Side chain preferences of a minibinder against an NTF2 domain

Target, a eukaryotic NTF2 domain-containing protein: MADYEAIGKAFVDHYYLLFDTERPSLRTLYEPTSLLSFEGQQFQGVDEISTKINGLPFDQCRHLISTIDSQPSAITGGILVFVSGSLQLAGEEHPLRFSQVQLK

Starting minibinder, 85 residues: GDEELIEILRERGYDAEFLAKREMADPNGEDILFYLFFARDLDTGELRYIVLKVIGDEIDMYIATEENAKTAFDPDVPLGFILFN

Co-folded model of the target and the binder:
């Protein structure tokens, strides 16, 4: 893996584009071993994660990414990506800050 | 605790100071704990923000930019974690 920064950025851009434009398609990125921890709850596997993400109480949104840090994970062999940015919800004047750690 | 993690970081070549902790609860499983440290690489002298992800006895170490460290550990900013595998 010679270019973790480029790989991490490409994945993050793809993830949030799908989230913002075709959220049900996010399930194609999950596996039976996938895990989501969000707002004090943990979801495991394709169906649980998809149900949570598609059931979020907002329809249209746009993620604006500020910062991406990508590096290899020594323990998992995958790529760790720290993401920070803003989430703009349709009908809301003020965007919300968010942060997410992704491990691929 | 953080004192045990500081010793682990020293064994890994970092002189670290604990800054913050964020907990991501799973009511039916083990909590996922994120610990933020500010550390000096003892070999190079470089200063780093280091994040340790802890689940039970498993610890994974990650380097973060200052902006991500400060945003991810700001208690007013929601933090999510997703493992795609």

The site lies mostly on the target's beta sheet. The binder's strand 5 pairs through backbone hydrogen bonds with target Leu35 and Ser37 on one side, and Ser99, Val101 and Leu103 on the other. Its strand 4 and helix 2 cover the sheet around target Asp69, Leu80, Phe82 and Ser84. All structures and binding outcomes here come from computation rather than experiment. Each variant is made from, and compared with, the working design, meaning the best one so far.

1. Threonine 71 to isoleucine, in helix 2, scores below the starting design. The threonine rests against target Ser84 and hydrogen bonds to Arg97, while the variant has no reliably modelled binding pose. Losing the hydroxyl is a plausible cause.

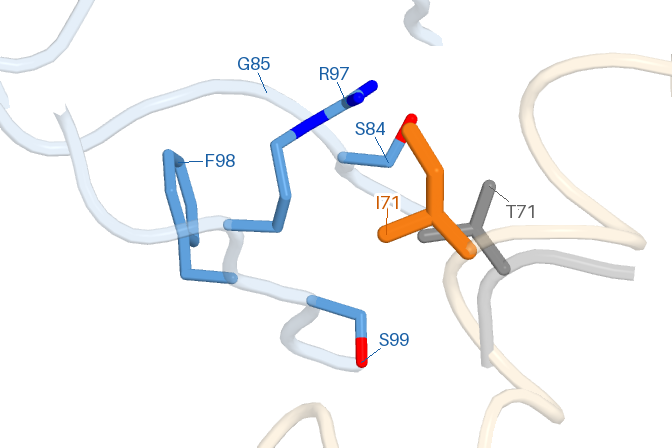
Threonine 71 (gray) to isoleucine (orange), with target residues including Ser84 and Arg97 in blue. The close-ups each come from a single predicted structure, whose polar contacts are dashed; some don't hold up in repeat predictions, and the text doesn't count them.

2. Tyrosine 62 to isoleucine, in strand 4, makes the modelled interaction much stronger. Tyrosine touches target Ser73 and Leu80, whereas isoleucine meets Leu80 and Phe82. Binder Asp60 also gains contact with that leucine, and binder Ala72 with that phenylalanine, suggesting a closer fit once the ring is gone. This becomes the working design.

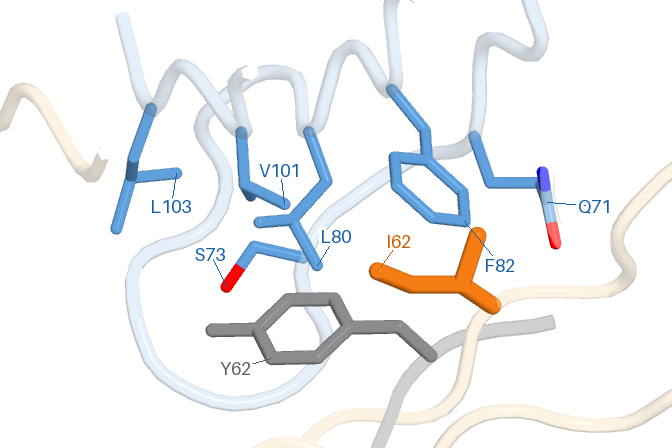
Tyrosine 62 to isoleucine, with target Ser73, Leu80 and Phe82.

3. Alanine 25 to lysine (strand 1) with threonine 71 to glutamine has a positive predicted effect. Where alanine has no steady contact, lysine lies against target Gln42 and its backbone hydrogen bonds to Ser37. Glutamine touches target Ser84 and Arg97, trading threonine's hydrogen bond to Arg97 for bonds to the backbone of Gly85 and Phe98. Either substitution could be responsible, and both are carried forward.

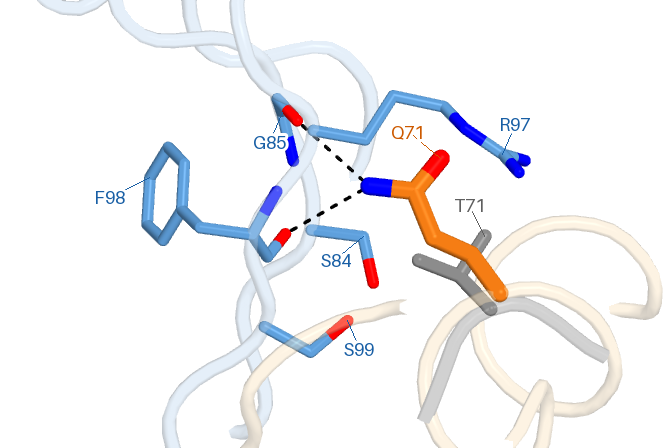
Threonine 71 to glutamine, with target Gly85, Arg97 and Phe98.

4. Isoleucine 62 to lysine is computed to be highly unfavorable. Isoleucine nestles against target Gln71, Leu80 and Phe82, but the lysine variant cannot be placed with confidence. Burying a charge on this largely nonpolar patch is probably costly.

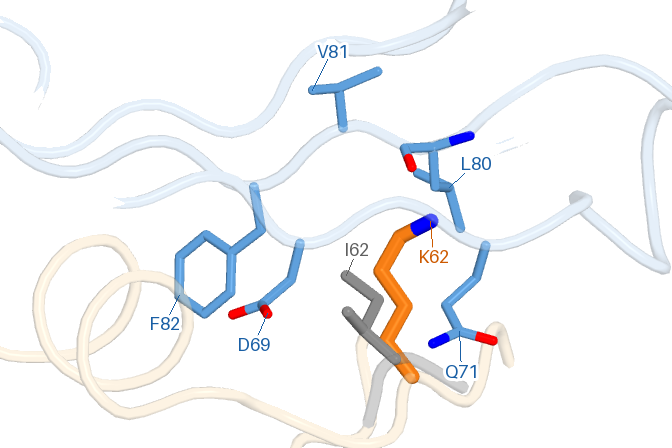
Isoleucine 62 to lysine, overlaid on the earlier pose, with target Leu80 and Phe82.

5. With glutamine 71 to glutamate, the modelled interaction gets weaker. Glutamate keeps contact with target Ser84 and forms a salt bridge with Arg97, but loses the bonds to the backbone of Gly85 and Phe98. Unlike an amide, a carboxylate cannot donate hydrogen bonds, and the charge pair apparently fails to compensate.

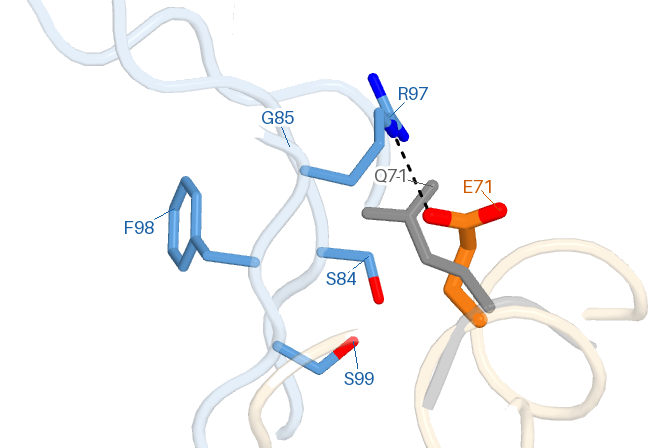
Glutamine 71 to glutamate, with target Gly85, Arg97 and Phe98.

6. Glutamate 58 to valine (strand 4) plus valine 77 to aspartate (the loop before strand 5) scores far below the working design. The original glutamate touches target Ile75, and the original valine target Arg97 and Phe98. No dependable pose emerges for the variant. Stripping water from the aspartate may be expensive, though the two effects cannot be separated.

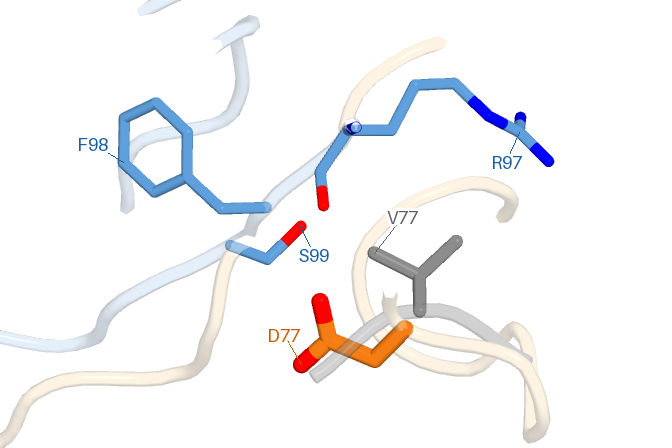
Valine 77 to aspartate, overlaid on the earlier pose, with target Arg97 and Phe98.

7. For valine 77 to methionine, the predicted effect is strongly negative. Valine's seat against target Arg97 and Phe98 gives way to an uncertain pose. Both side chains are nonpolar, so the compact, branched shape seems to matter.

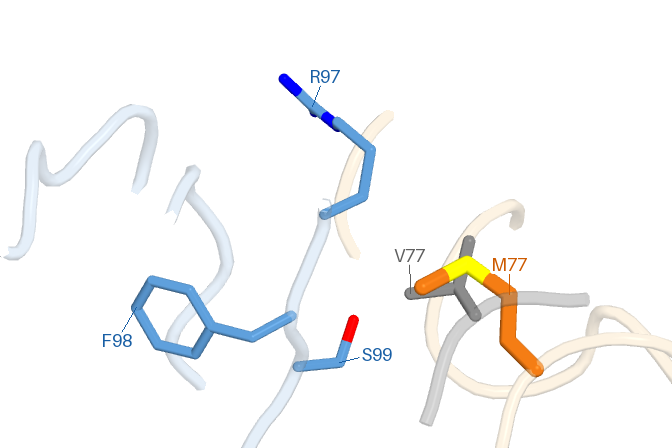
Valine 77 to methionine, with target Arg97, Phe98 and Ser99.

8. Asparagine 68 to arginine, in helix 2, greatly weakens the modelled interaction. Asparagine hydrogen bonds to target Asp69 and Ser84 and to the backbone of Phe82 and Ser84. Arginine could in principle pair with that aspartate, yet no convincing complex results. It is probably too long for this tight network.

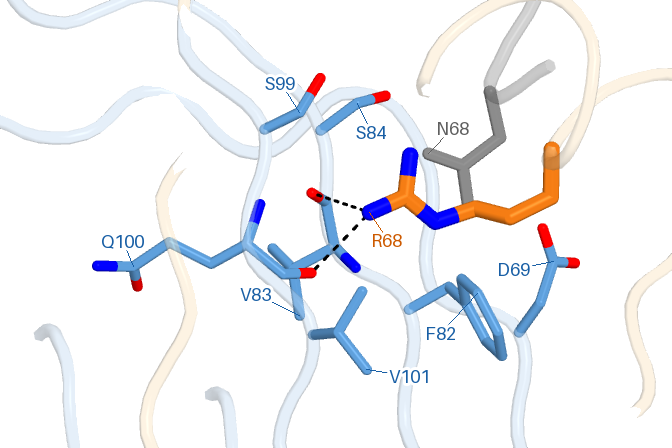
Asparagine 68 to arginine, with target Asp69, Phe82 and Ser84.

9. Isoleucine 59 to valine (strand 4) with glutamine 71 to leucine is computed to be very unfavorable. Either residue at 59 only grazes target Ile75. Leucine retains contact with target Ser84 and Arg97 but cannot make glutamine's hydrogen bonds. That loss is the likelier cause, in line with variant 5, although it is not isolated here.

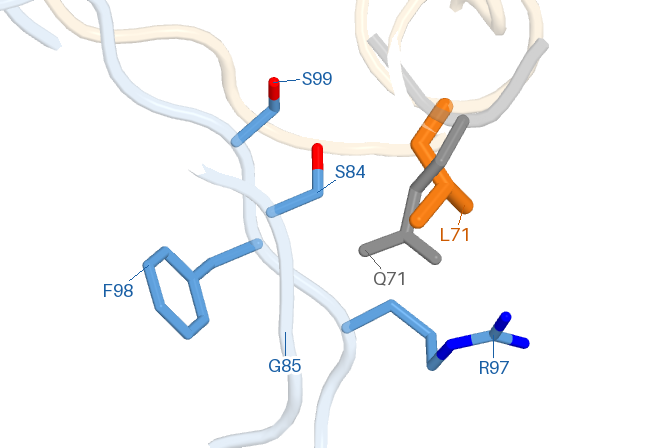
Glutamine 71 to leucine, with target Ser84, Gly85 and Arg97.

10. Threonine 65 to isoleucine (the loop before helix 2) and leucine 79 to methionine (strand 5) together have a large negative predicted effect. Position 65 keeps its backbone bond to target Asp69 but loses the hydroxyl's bonds to Thr67 and Asp69. Leucine sits against target Ser99 and Gln100, while methionine merely brushes residues such as Ser99 and Val101. Both losses may contribute.

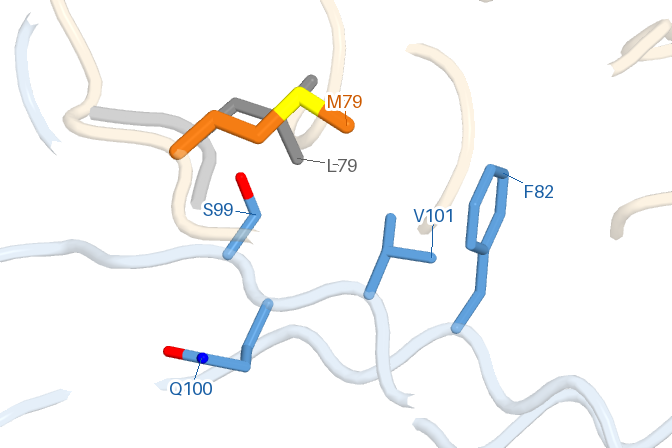
Leucine 79 to methionine, with target Ser99, Gln100 and Val101.

11. With proline 27 to phenylalanine (the loop after strand 1) and phenylalanine 81 to tryptophan (strand 5), the modelled interaction gets much weaker. Position 27 loses target Leu35 and Gln42, keeping Gln44. Tryptophan preserves the backbone pairing with target Ser37 and reaches Leu80, but also leaves Leu35. Uncovering target Leu35 may be a shared cost.

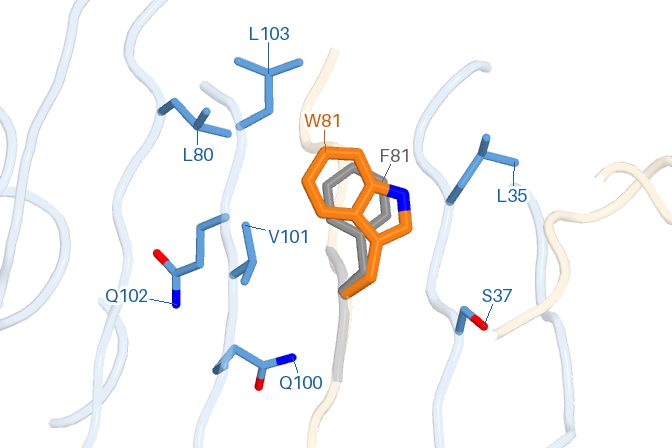
Phenylalanine 81 to tryptophan, with target Leu35, Ser37 and Leu80.

12. Isoleucine 62 to valine scores about level with the working design. Valine keeps the contacts with target Gln71, Leu80 and Phe82 and adds Asp69, so isoleucine's extra carbon appears dispensable. Isoleucine stays.

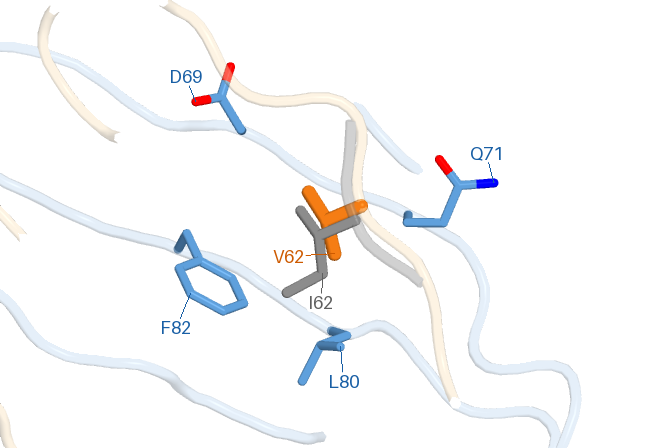
Isoleucine 62 to valine, with target Asp69, Leu80 and Phe82.

13. Leucine 83 to tyrosine, in strand 5, is computed to be roughly neutral and is not kept. Both residues touch target Leu35 and Leu103 and pair with the backbone of Leu35, suggesting room for a ring here.

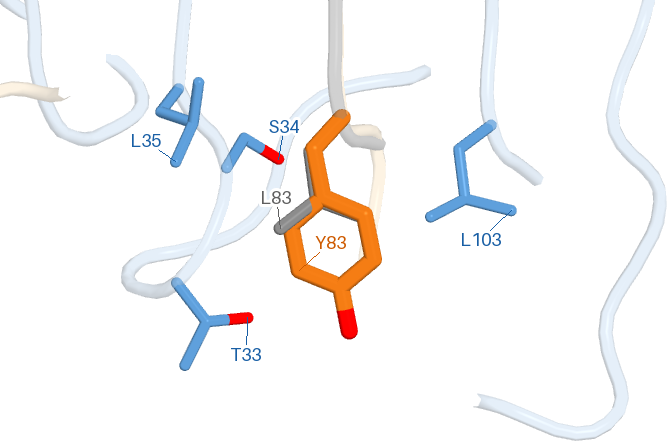
Leucine 83 to tyrosine, with target Leu35 and Leu103.

14. Isoleucine 62 to asparagine with glutamate 67 to serine (helix 2) scores far below the working design. Beforehand, isoleucine covers target Leu80 and Phe82, while glutamate hydrogen bonds to target Ser66 and touches Thr67. The variant's pose is too uncertain to interpret. A polar amide on the nonpolar patch, the shorter reach of serine, or both could be responsible.

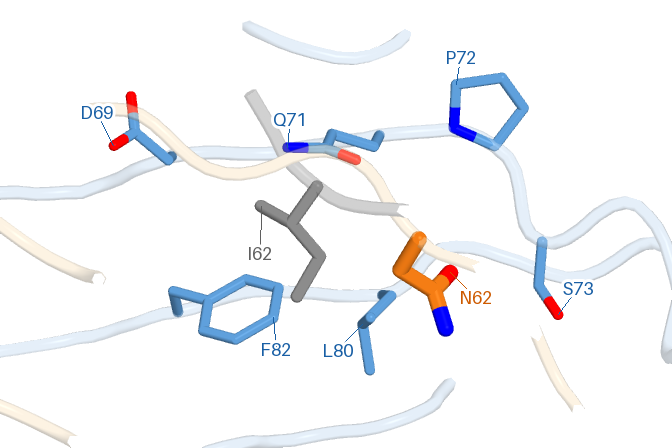
Isoleucine 62 to asparagine, overlaid on the earlier pose, with target Leu80 and Phe82.

15. Alanine 64 to isoleucine, in the loop after strand 4, is computed to be favorable. Alanine touches only target Phe82, while isoleucine also reaches Asp69. Binder Phe34 now meets target Phe82 too, and binder Ile62 adds target Asp69 and Ser70. Fuller packing seems to outweigh losses elsewhere, including hydrogen bonds from helix 2. The substitution joins the working design.

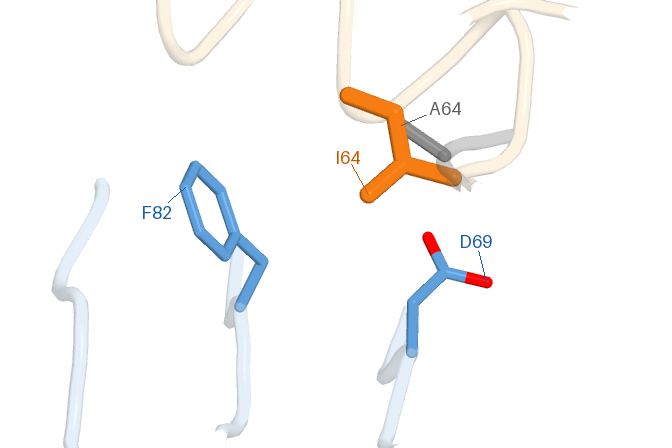
Alanine 64 to isoleucine, with target Asp69 and Phe82.

16. Isoleucine 62 to alanine leaves the modelled interaction essentially unchanged, and isoleucine is retained. Alanine keeps target Gln71 and Phe82 but loses Asp69, Ser70 and Leu80. The contacts do not explain why this costs so little.

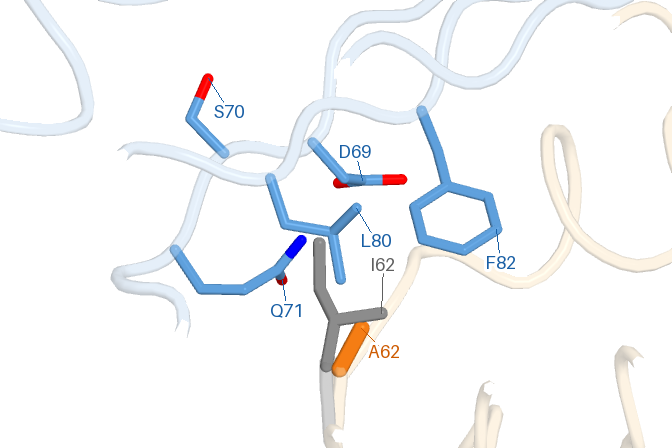
Isoleucine 62 to alanine, with target Gln71, Leu80 and Phe82.

17. For isoleucine 62 to phenylalanine, the predicted effect is sharply negative. The ring keeps target Leu80 and Phe82 but exchanges Asp69, Ser70 and Gln71 for Val101. Binder Phe34 and Lys53 lose their contacts with target Phe82 and Leu80, respectively. As with the original tyrosine, an aromatic ring appears too bulky.

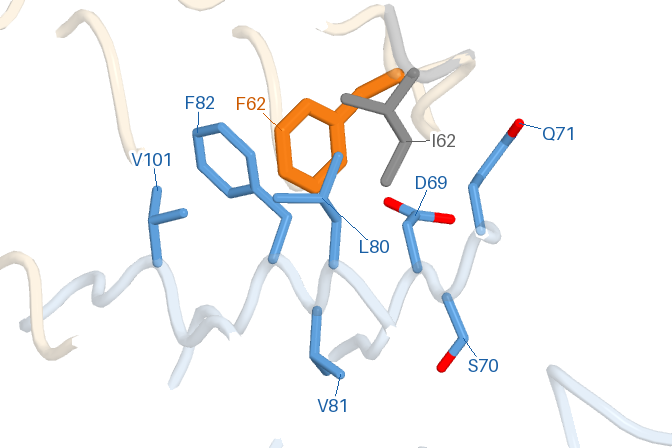
Isoleucine 62 to phenylalanine, with target Leu80, Phe82 and Val101.

18. Isoleucine 59 to lysine plus alanine 72 to leucine (helix 2) makes the modelled interaction far weaker. Position 59 still only skims target Ile75. Leucine reaches target Phe82, but alanine's backbone hydrogen bond to target Ser99 disappears, and binder Phe81 loses target Leu35 and Leu103. The added bulk may displace strand 5, though the lysine could also contribute.

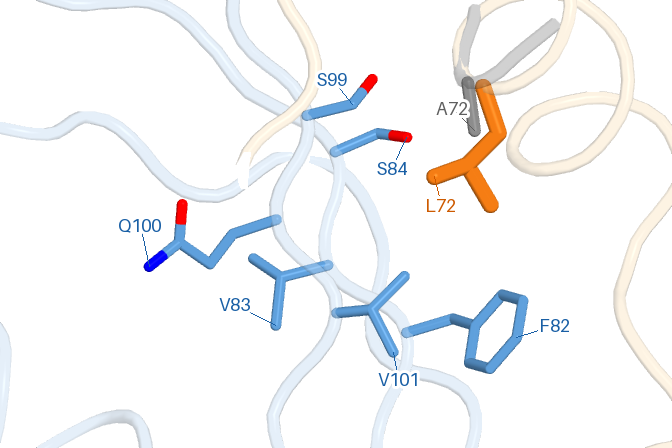
Alanine 72 to leucine, with target Phe82, Ser99 and Val101.

The best design overall is variant 15, which scores far above the start. It carries alanine 25 to lysine, tyrosine 62 to isoleucine, alanine 64 to isoleucine and threonine 71 to glutamine.

Final sequence: GDEELIEILRERGYDAEFLAKREMKDPNGEDILFYLFFARDLDTGELRYIVLKVIGDEIDMIIITEENAKQAFDPDVPLGFILFN

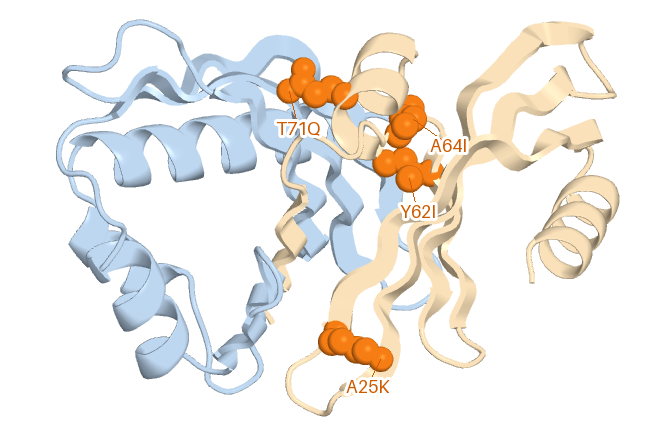
The final complex, with the target pale blue, the binder pale orange and side chains that differ from the start as orange spheres.

The predictions favor a binder that pairs strand 5 with the target's backbone and covers the patch around target Leu80 and Phe82 with aliphatic side chains. At binder position 62, isoleucine, valine and alanine score alike, with alanine tested only alongside Ile64. Aromatic rings and lysine are strongly disfavored there. At binder position 64, isoleucine is preferred to alanine.

Beside that patch, the models favor neutral hydrogen bonding groups on the binder: Asn68, Gln71 and probably Thr65. Arginine at 68 and glutamate or isoleucine at 71 are best avoided, and the gain with glutamine is seen only together with Lys25.

Elsewhere on the binder, compact valine is preferred at 77, while 83 accepts leucine or tyrosine. Pro27, Ala72, Leu79 and Phe81 look worth keeping, though that evidence comes from paired substitutions. Across this site, extra bulk or a new salt bridge tends to be predicted unfavorable when it displaces close packing or hydrogen bonds to the target's backbone.